Side-chain choices in a nanobody against a GK1464-like domain

A surface made mostly of beta strands sets a binder a mixed chemical task. Nonpolar side chains lie beside charged and polar ones, and covering the first can strip water from the second. The target here, a GK1464-like domain-containing protein from Priestia, presents such a surface.

Target sequence: MEYVKRETAISELTHHMDDILNKYNLQGVSVYEEEGEGNHYYLGYTVKKDDHVFMLNRPYIKDKDGKLAVEKQEWTVQGNEGETNGYTSLEDAFQKIDEIIH

Starting nanobody: QLQLVETGGGLVKPGGSLRLSCVVSGFTIIVLIEAWVRQAPGKELEWVSDISELFPSTYYADSVKGRFTISTDNAKNTLYLQMSSLKPEDTAVYYCARLGIGRGKLRWYWGQGTQVTVSS

Folding the sequences together gives this model.
Amino acid sequence: MEYVKRETAISELTHHMDDILNKYNLQGVSVYEEEGEGNHYYLGYTVKKDDHVFMLNRPYIKDKDGKLAVEKQEWTVQGNEGETNGYTSLEDAFQKIDEIIH
Amino acid sequence: QLQLVETGGGLVKPGGSLRLSCVVSGFTIIVLIEAWVRQAPGKELEWVSDISELFPSTYYADSVKGRFTISTDNAKNTLYLQMSSLKPEDTAVYYCARLGIGRGKLRWYWGQGTQVTVSS
């Protein structure tokens, strides 16, 4: 696992926000960050598409210096009807979102 | 444990006004949407109004537009619904709800509801 500073991980997500907003025709995108239990950490996106809100996140782990590494290279999609896992790319995750919206 | 508690319901004549309040207590979540939802006897849930906190916007159902106003306290623990020009068809249990993120989970949190009765 490759550990990076928190700021580096957030900067990477933030850098892609405009591209994601346009590519997937979103009405909004924001970086989501939350400290978890123990050394778990959550990073990802909160998005608005049409009249729906979704969260797409990946699990990170934090080392003793506060640096973050991706625990699993998969996205989780969460919406009003629950969550689904195992999306190895954002494109796959957004295909799921489009299926939920219809 | 997160709790949403509605107050301010009651019995009122047609044309009257009520102000509903929803106080939140318990653990902290990242709040995305705050909403009022109602259920009249024998009817499905109806989405009355909401405020989107992250992507600023306000929604009102056509049935209440111009009569109801949703608002929040800047202290962030209280959601309001000002109801005016009340009609018998506004009779319902009113629930407050919040969509938020906590412990990596996105979910809706619901209150227990408060009864509003509009009757002559």
């Amino acid at each position: 696992m490759e550990y990076v500073k928190r700021e580096t991980a957030i900067s990477e997500l933030t850098h892609h926000m405009d591209d994601i907003l346009n590519k997937y025709n979103l009405q909004g995108v924001s970086v989501y960050e939350e400290e978890g239990e123990g050394n778990h950490y959550y990073l990802g996106y909160t998005v608005k598409k049409d009249d729906h809100v979704f969260m797409l996140n990946r699990p990170y782990i934090k080392d003793k210096d506060g640096k973050l590494a991706v625990e699993k290279q998969e996205w989780t999609v969460q919406g009003n009807e629950g969550e689904t896992n195992g999306y190895t790319s954002l494109e796959d995750a957004f295909q799921k979102i489009d299926e939920i919206i219809h | 444990q997160l709790q949403l508690v509605e107050t301010g319901g009651g019995l009122v004549k047609p044309g009257g006004s009520l102000r509903l309040s929803c106080v939140v207590s318990g653990f902290t979540i990242i709040v995305l949407i705050e909403a009022w939802v109602r259920q009249a006897p024998g009817k499905e849930l109806e989405w009355v109004s909401d405020i989107s906190e992250l992507f600023p916007s306000t929604y009102y159902a056509d049935s209440v537009k111009g009569r109801f106003t949703i608002s929040t306290d800047n202290a962030k623990n209280t959601l309001y619904l000002q109801m005016s020009s009340l009609k018998p068809e506004d009779t319902a249990v009113y629930y407050c709800a919040r969509l938020g993120i906590g412990r990596g989970k996105l979910r809706w949190y619901w209150g227990q509801g408060t009864q509003v009765t509009v009757s002559s």

The structures, and the verdicts on whether an edit helps, harms or leaves binding alone, are computed rather than measured. Numbering runs sequentially along each chain, without an antibody scheme. Each mutant is made from, and compared with, the best design so far, called the parent sequence.

Problem. What does G104T do in the nanobody's CDR3 loop?

Solution. It is predicted to weaken binding. G104 makes backbone hydrogen bonds to target E34 and Q78, and the mutant has no reliable pose. Branched threonine may fit poorly in the loop as it stands.

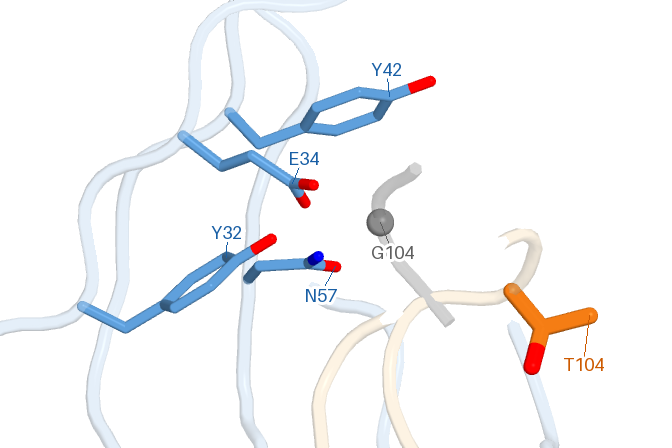
G104T laid onto the parent pose near target Y32, E34 and Y42, with the old side chain gray, the new one orange and target residues blue. These views use one predicted model apiece and draw its polar contacts as dashes; the text counts only contacts that most of the models share.

Problem. How does F55M, in CDR2, fare?

Solution. The mutant is a poorer predicted binder. F55 rests against target G28 and K48, while the methionine version cannot be placed confidently. A flat ring may cover the backbone exposed at a glycine better than a flexible chain can.

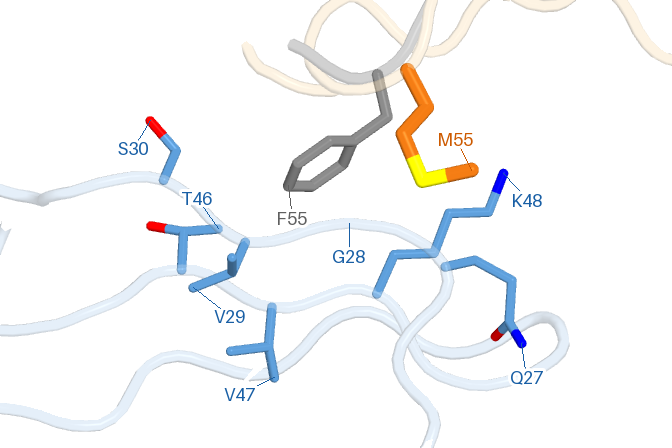
F55M laid onto the parent pose near target G28 and K48.

Problem. What follows from L106T in CDR3?

Solution. Predicted binding weakens. L106 lies against target F54, M55 and Q78 and makes a backbone hydrogen bond to Q78. The mutant's pose is uncertain, but shorter, more polar threonine probably covers this patch less well.

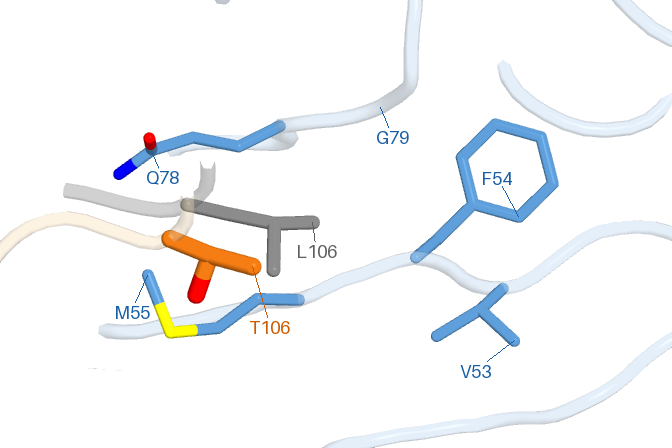
L106T laid onto the parent pose near target F54, M55 and Q78.

Problem. What is the effect of L99G in CDR3?

Solution. It gives a poorer predicted binder, with no dependable pose. Glycine removes the side chain that meets target V53 and may also loosen the loop.

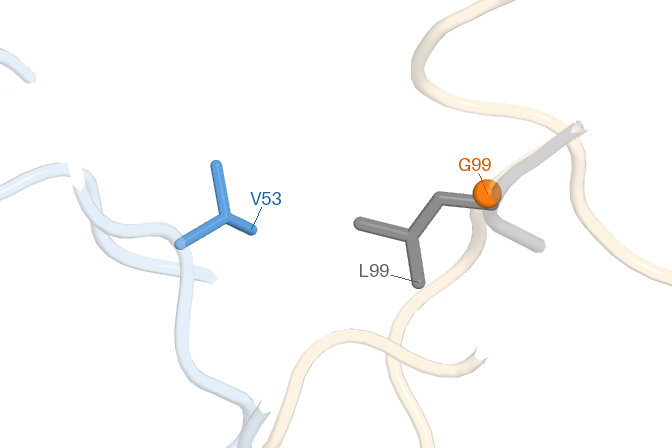
L99G laid onto the parent pose beside target V53.

Problem. How does F55L compare with the parent sequence?

Solution. It is predicted to weaken binding. Phenylalanine's contacts with target G28 and K48 give way to an uncertain arrangement. Since leucine and methionine both fall short, hydrophobicity alone seems insufficient here.

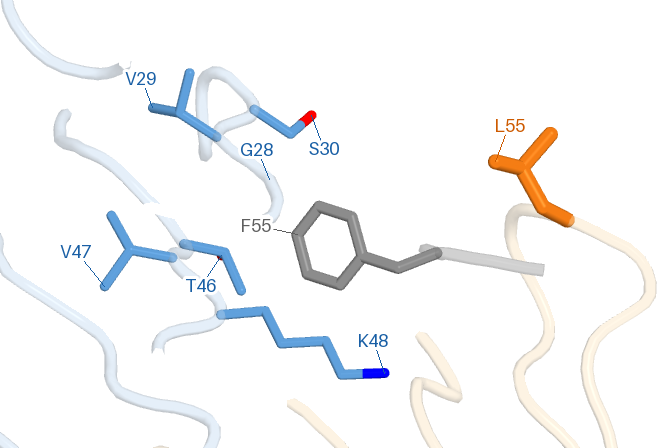
F55L laid onto the parent pose near target G28 and K48.

Problem. What does K105A do in CDR3?

Solution. Predicted binding falls. Alanine cannot form lysine's salt bridge with target E83, a plausible cause, although no trustworthy pose emerges.

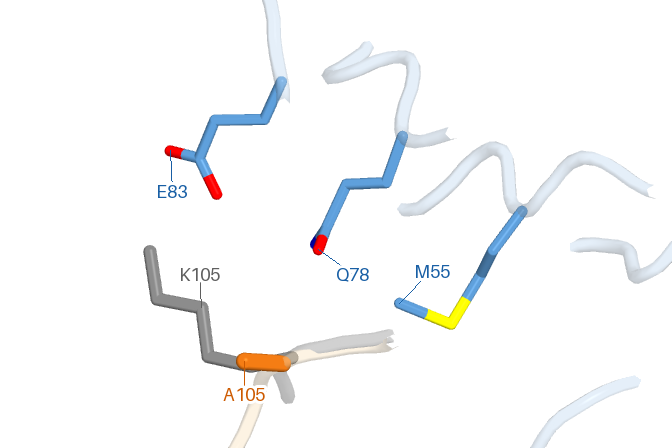
K105A laid onto the parent pose near target Q78 and E83.

Problem. How does L54V, in CDR2, fare?

Solution. It is predicted to strengthen binding and joins the parent sequence. L54 presses on target T46, whereas valine only grazes S30 and T46. Binder F55 gains contact with target V53, though K105 loses its salt bridge in this model. The smaller side chain may let the neighbouring ring settle more fully.

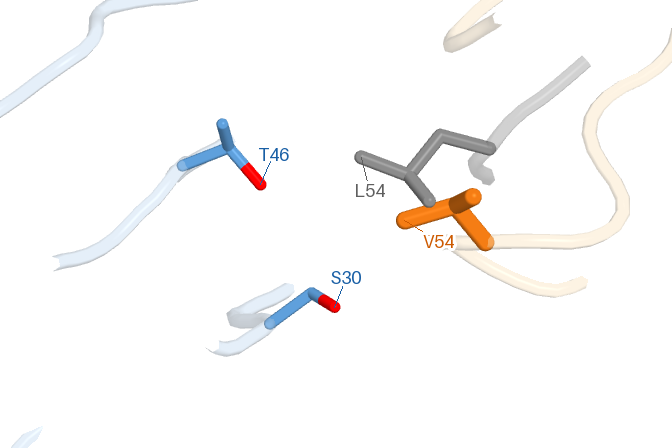
L54V beside target S30 and T46.

Problem. With V54 in place, what does G104T do?

Solution. The mutant is a far poorer predicted binder. Glycine's backbone bonds to target E34 and Q78 are present in the parent, but the mutant has no settled pose. This background does not appear to accommodate threonine either.

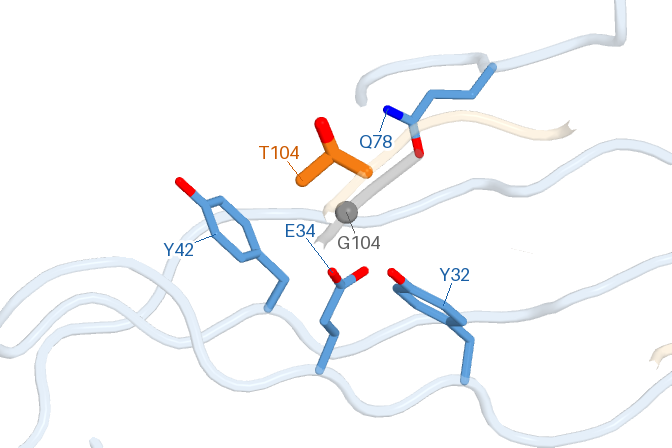
G104T near target Y32, E34, Y42 and Q78.

Problem. What follows from L106D?

Solution. Predicted binding drops sharply. Leucine now contacts target V53, F54, Q78 and G79, keeping its backbone bond to Q78. The mutant cannot be positioned reliably, and burying a carboxylate on this partly nonpolar patch would probably be costly.

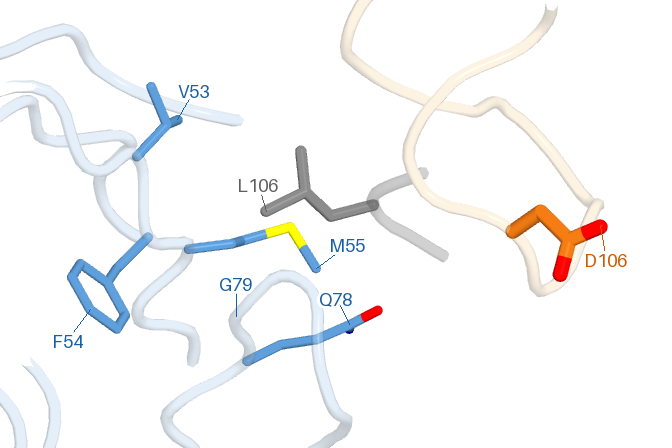
L106D laid onto the parent pose near target V53, F54, Q78 and G79.

Problem. What is the effect of G102Y in CDR3?

Solution. It yields a better predicted binder and is carried forward with L54V. Tyrosine, like glycine, only brushes target E34, so its own contacts do not explain the gain. Elsewhere, binder I30 meets target E34, binder S57 hydrogen-bonds to target K48, and binder R103 forms a salt bridge with target E37. Replacing a flexible glycine may favor a better-fitting loop shape.

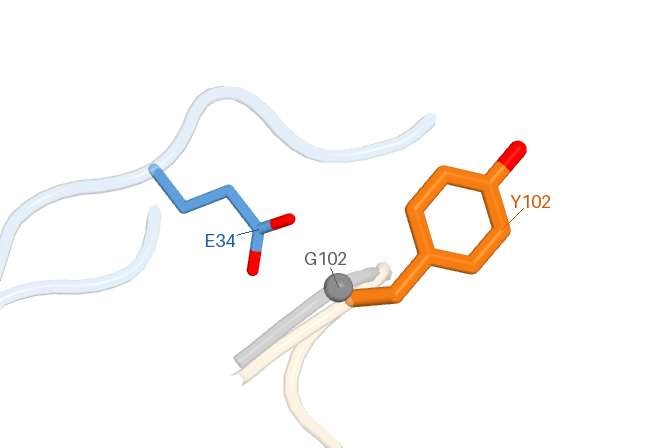
G102Y beside target E34.

Problem. How does I30Y, in CDR1, compare with the parent sequence?

Solution. Predicted binding is about the same, and isoleucine stays. Tyrosine trades contact with target E34 for a hydrogen bond to S30 and packing against Y32, apparently an even exchange.

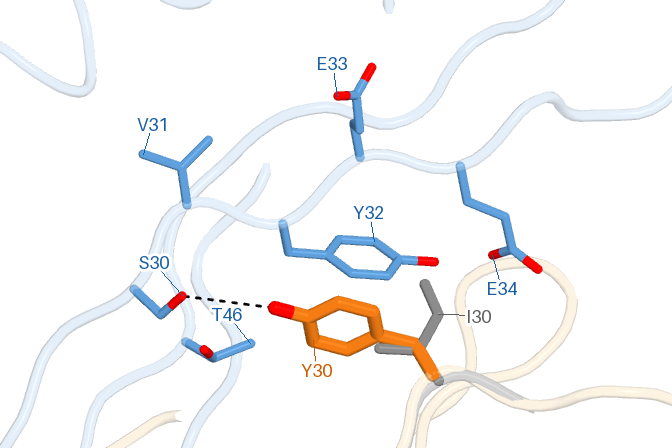
I30Y near target S30, Y32 and E34.

Problem. What does L32H do in CDR1?

Solution. It is predicted to weaken binding greatly. Histidine keeps leucine's packing against target T46 and adds a hydrogen bond to it. Meanwhile, binder R103 gains packing against target E37, and binder L106 loses target F54. That loss, or the cost of stripping water from a polar ring, may outweigh the new bond.

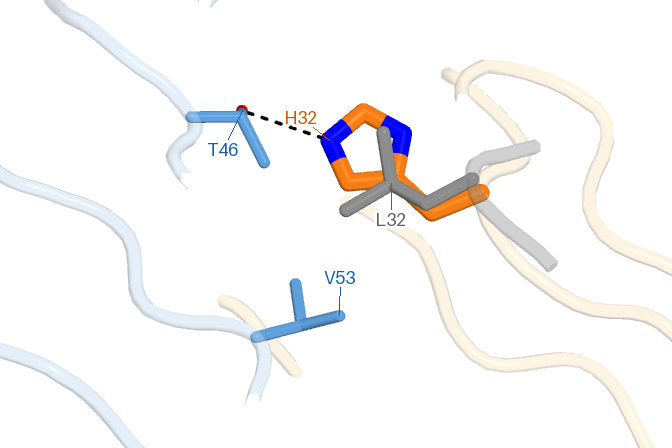
L32H near target T46 and V53.

Problem. How does R103K, in CDR3, fare?

Solution. It leaves predicted binding essentially unchanged and is not kept. Lysine preserves the backbone bond to target E34 and the salt bridge with E37, though binder S57 loses its bond to target K48. Either positive side chain seems to serve.

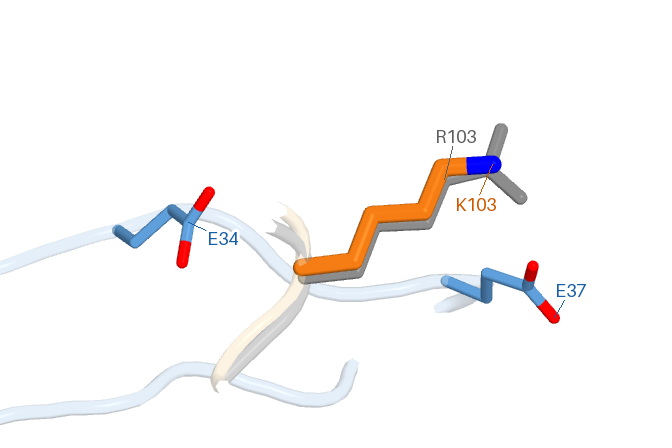
R103K near target E34 and E37.

Problem. What follows from K105N?

Solution. A far poorer predicted binder results. In the current parent, K105 again pairs with target E83, while the mutant's placement is uncertain. Asparagine, like alanine, lacks lysine's charge and reach, which may explain both losses.

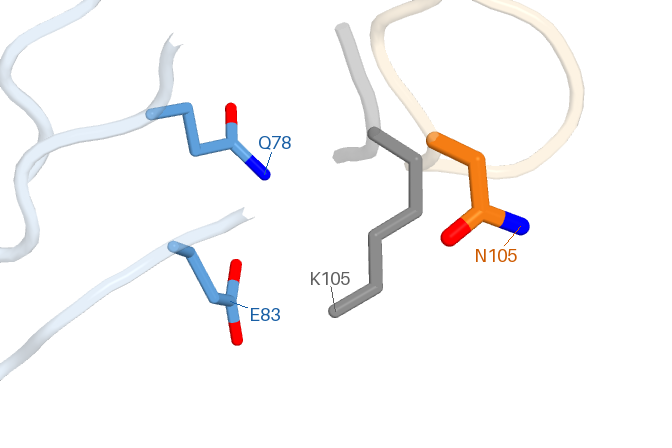
K105N near target Q78 and E83.

Problem. What is the effect of W108N in CDR3?

Solution. Predicted binding holds roughly steady, and tryptophan stays. It only skims target N80, whereas asparagine hydrogen-bonds to that loop residue. The new bond may merely replace bonds to water.

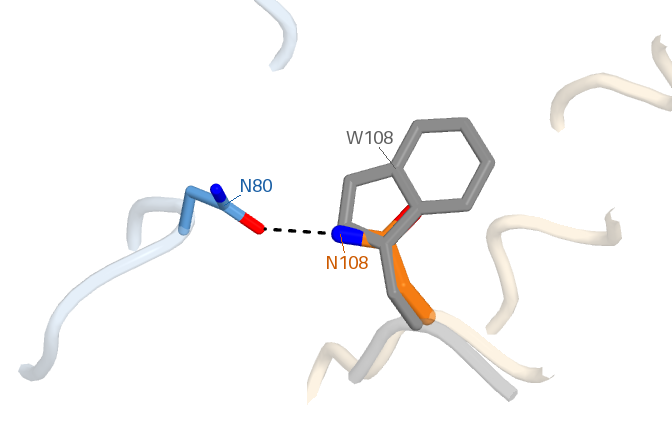
W108N beside target N80.

Problem. With V54 and Y102 in place, what does G104T do?

Solution. It is predicted to strengthen binding and enters the parent sequence. Threonine keeps the backbone bonds to target E34 and Q78 and adds packing against Y42, although binder R103 loses its salt bridge with target E37. Only G102Y separates this mutant from the previous G104T mutant, so Y102 may shape the loop in a way that suits threonine.

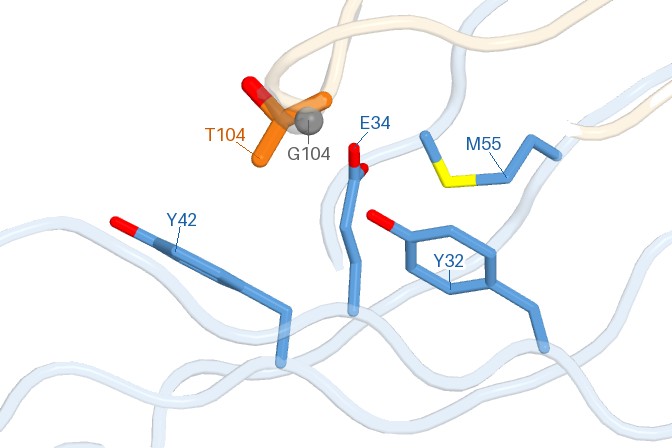
G104T near target Y32, E34, Y42 and M55.

Problem. With Y102 and T104 added, how does L106D fare?

Solution. It is again a far poorer predicted binder. Leucine lies against target F54, Q78 and G79 with its backbone bond to Q78, and the aspartate version finds no convincing pose. The patch still appears to need a nonpolar partner.

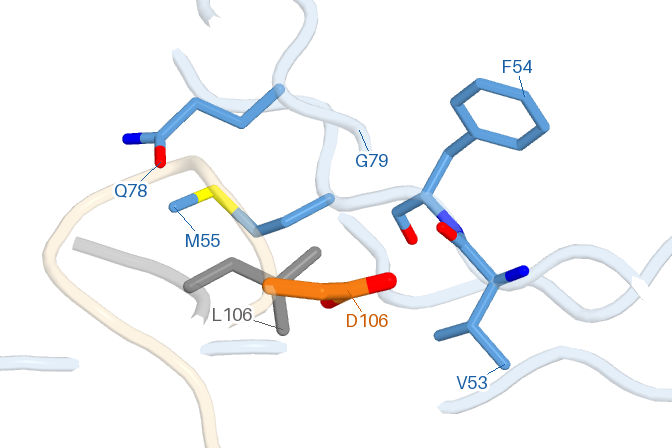
L106D laid onto the parent pose near target F54, Q78 and G79.

The best design carries L54V, G102Y and G104T. It is a far better predicted binder than the start, with a confidently modelled interface.

Final sequence: QLQLVETGGGLVKPGGSLRLSCVVSGFTIIVLIEAWVRQAPGKELEWVSDISEVFPSTYYADSVKGRFTISTDNAKNTLYLQMSSLKPEDTAVYYCARLGIYRTKLRWYWGQGTQVTVSS

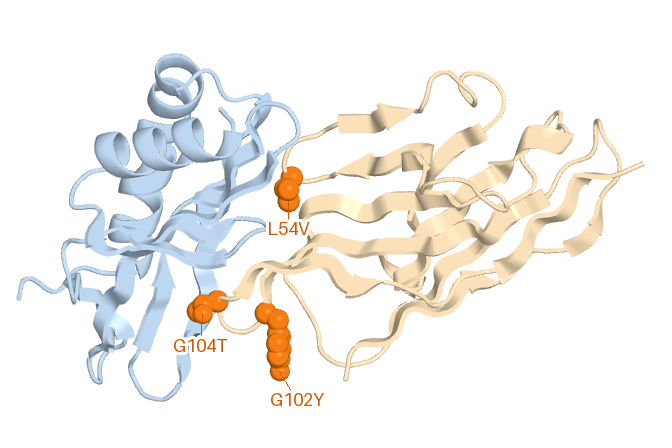
The final complex, with the target pale blue, the binder pale orange and the side chains changed by L54V, G102Y and G104T as orange spheres.

The predictions favor nonpolar cover across the target's strands. Binder position 55 does best with phenylalanine's ring, which ends up against target G28, T46, V47, K48 and V53. Leucine suits binder positions 32, 99 and 106, facing target T46, V53 and F54 respectively. Binder I30, I33 and I101 add further packing, though the last two are untested.

On the polar side, they favor a long, positive side chain at binder position 105 opposite target E83, and CDR3 backbone bonds to target E34 and Q78. In the binder, valine is preferred to leucine at 54, tyrosine to glycine at 102, and threonine to glycine at 104 only once Y102 is present. Positions 30, 103 and 108 tolerate the alternatives tried. The predictions argue against losing the ring at 55, the side chain at 99 or the charge at 105, and against polar replacements at 32 or 106, even one that adds a hydrogen bond.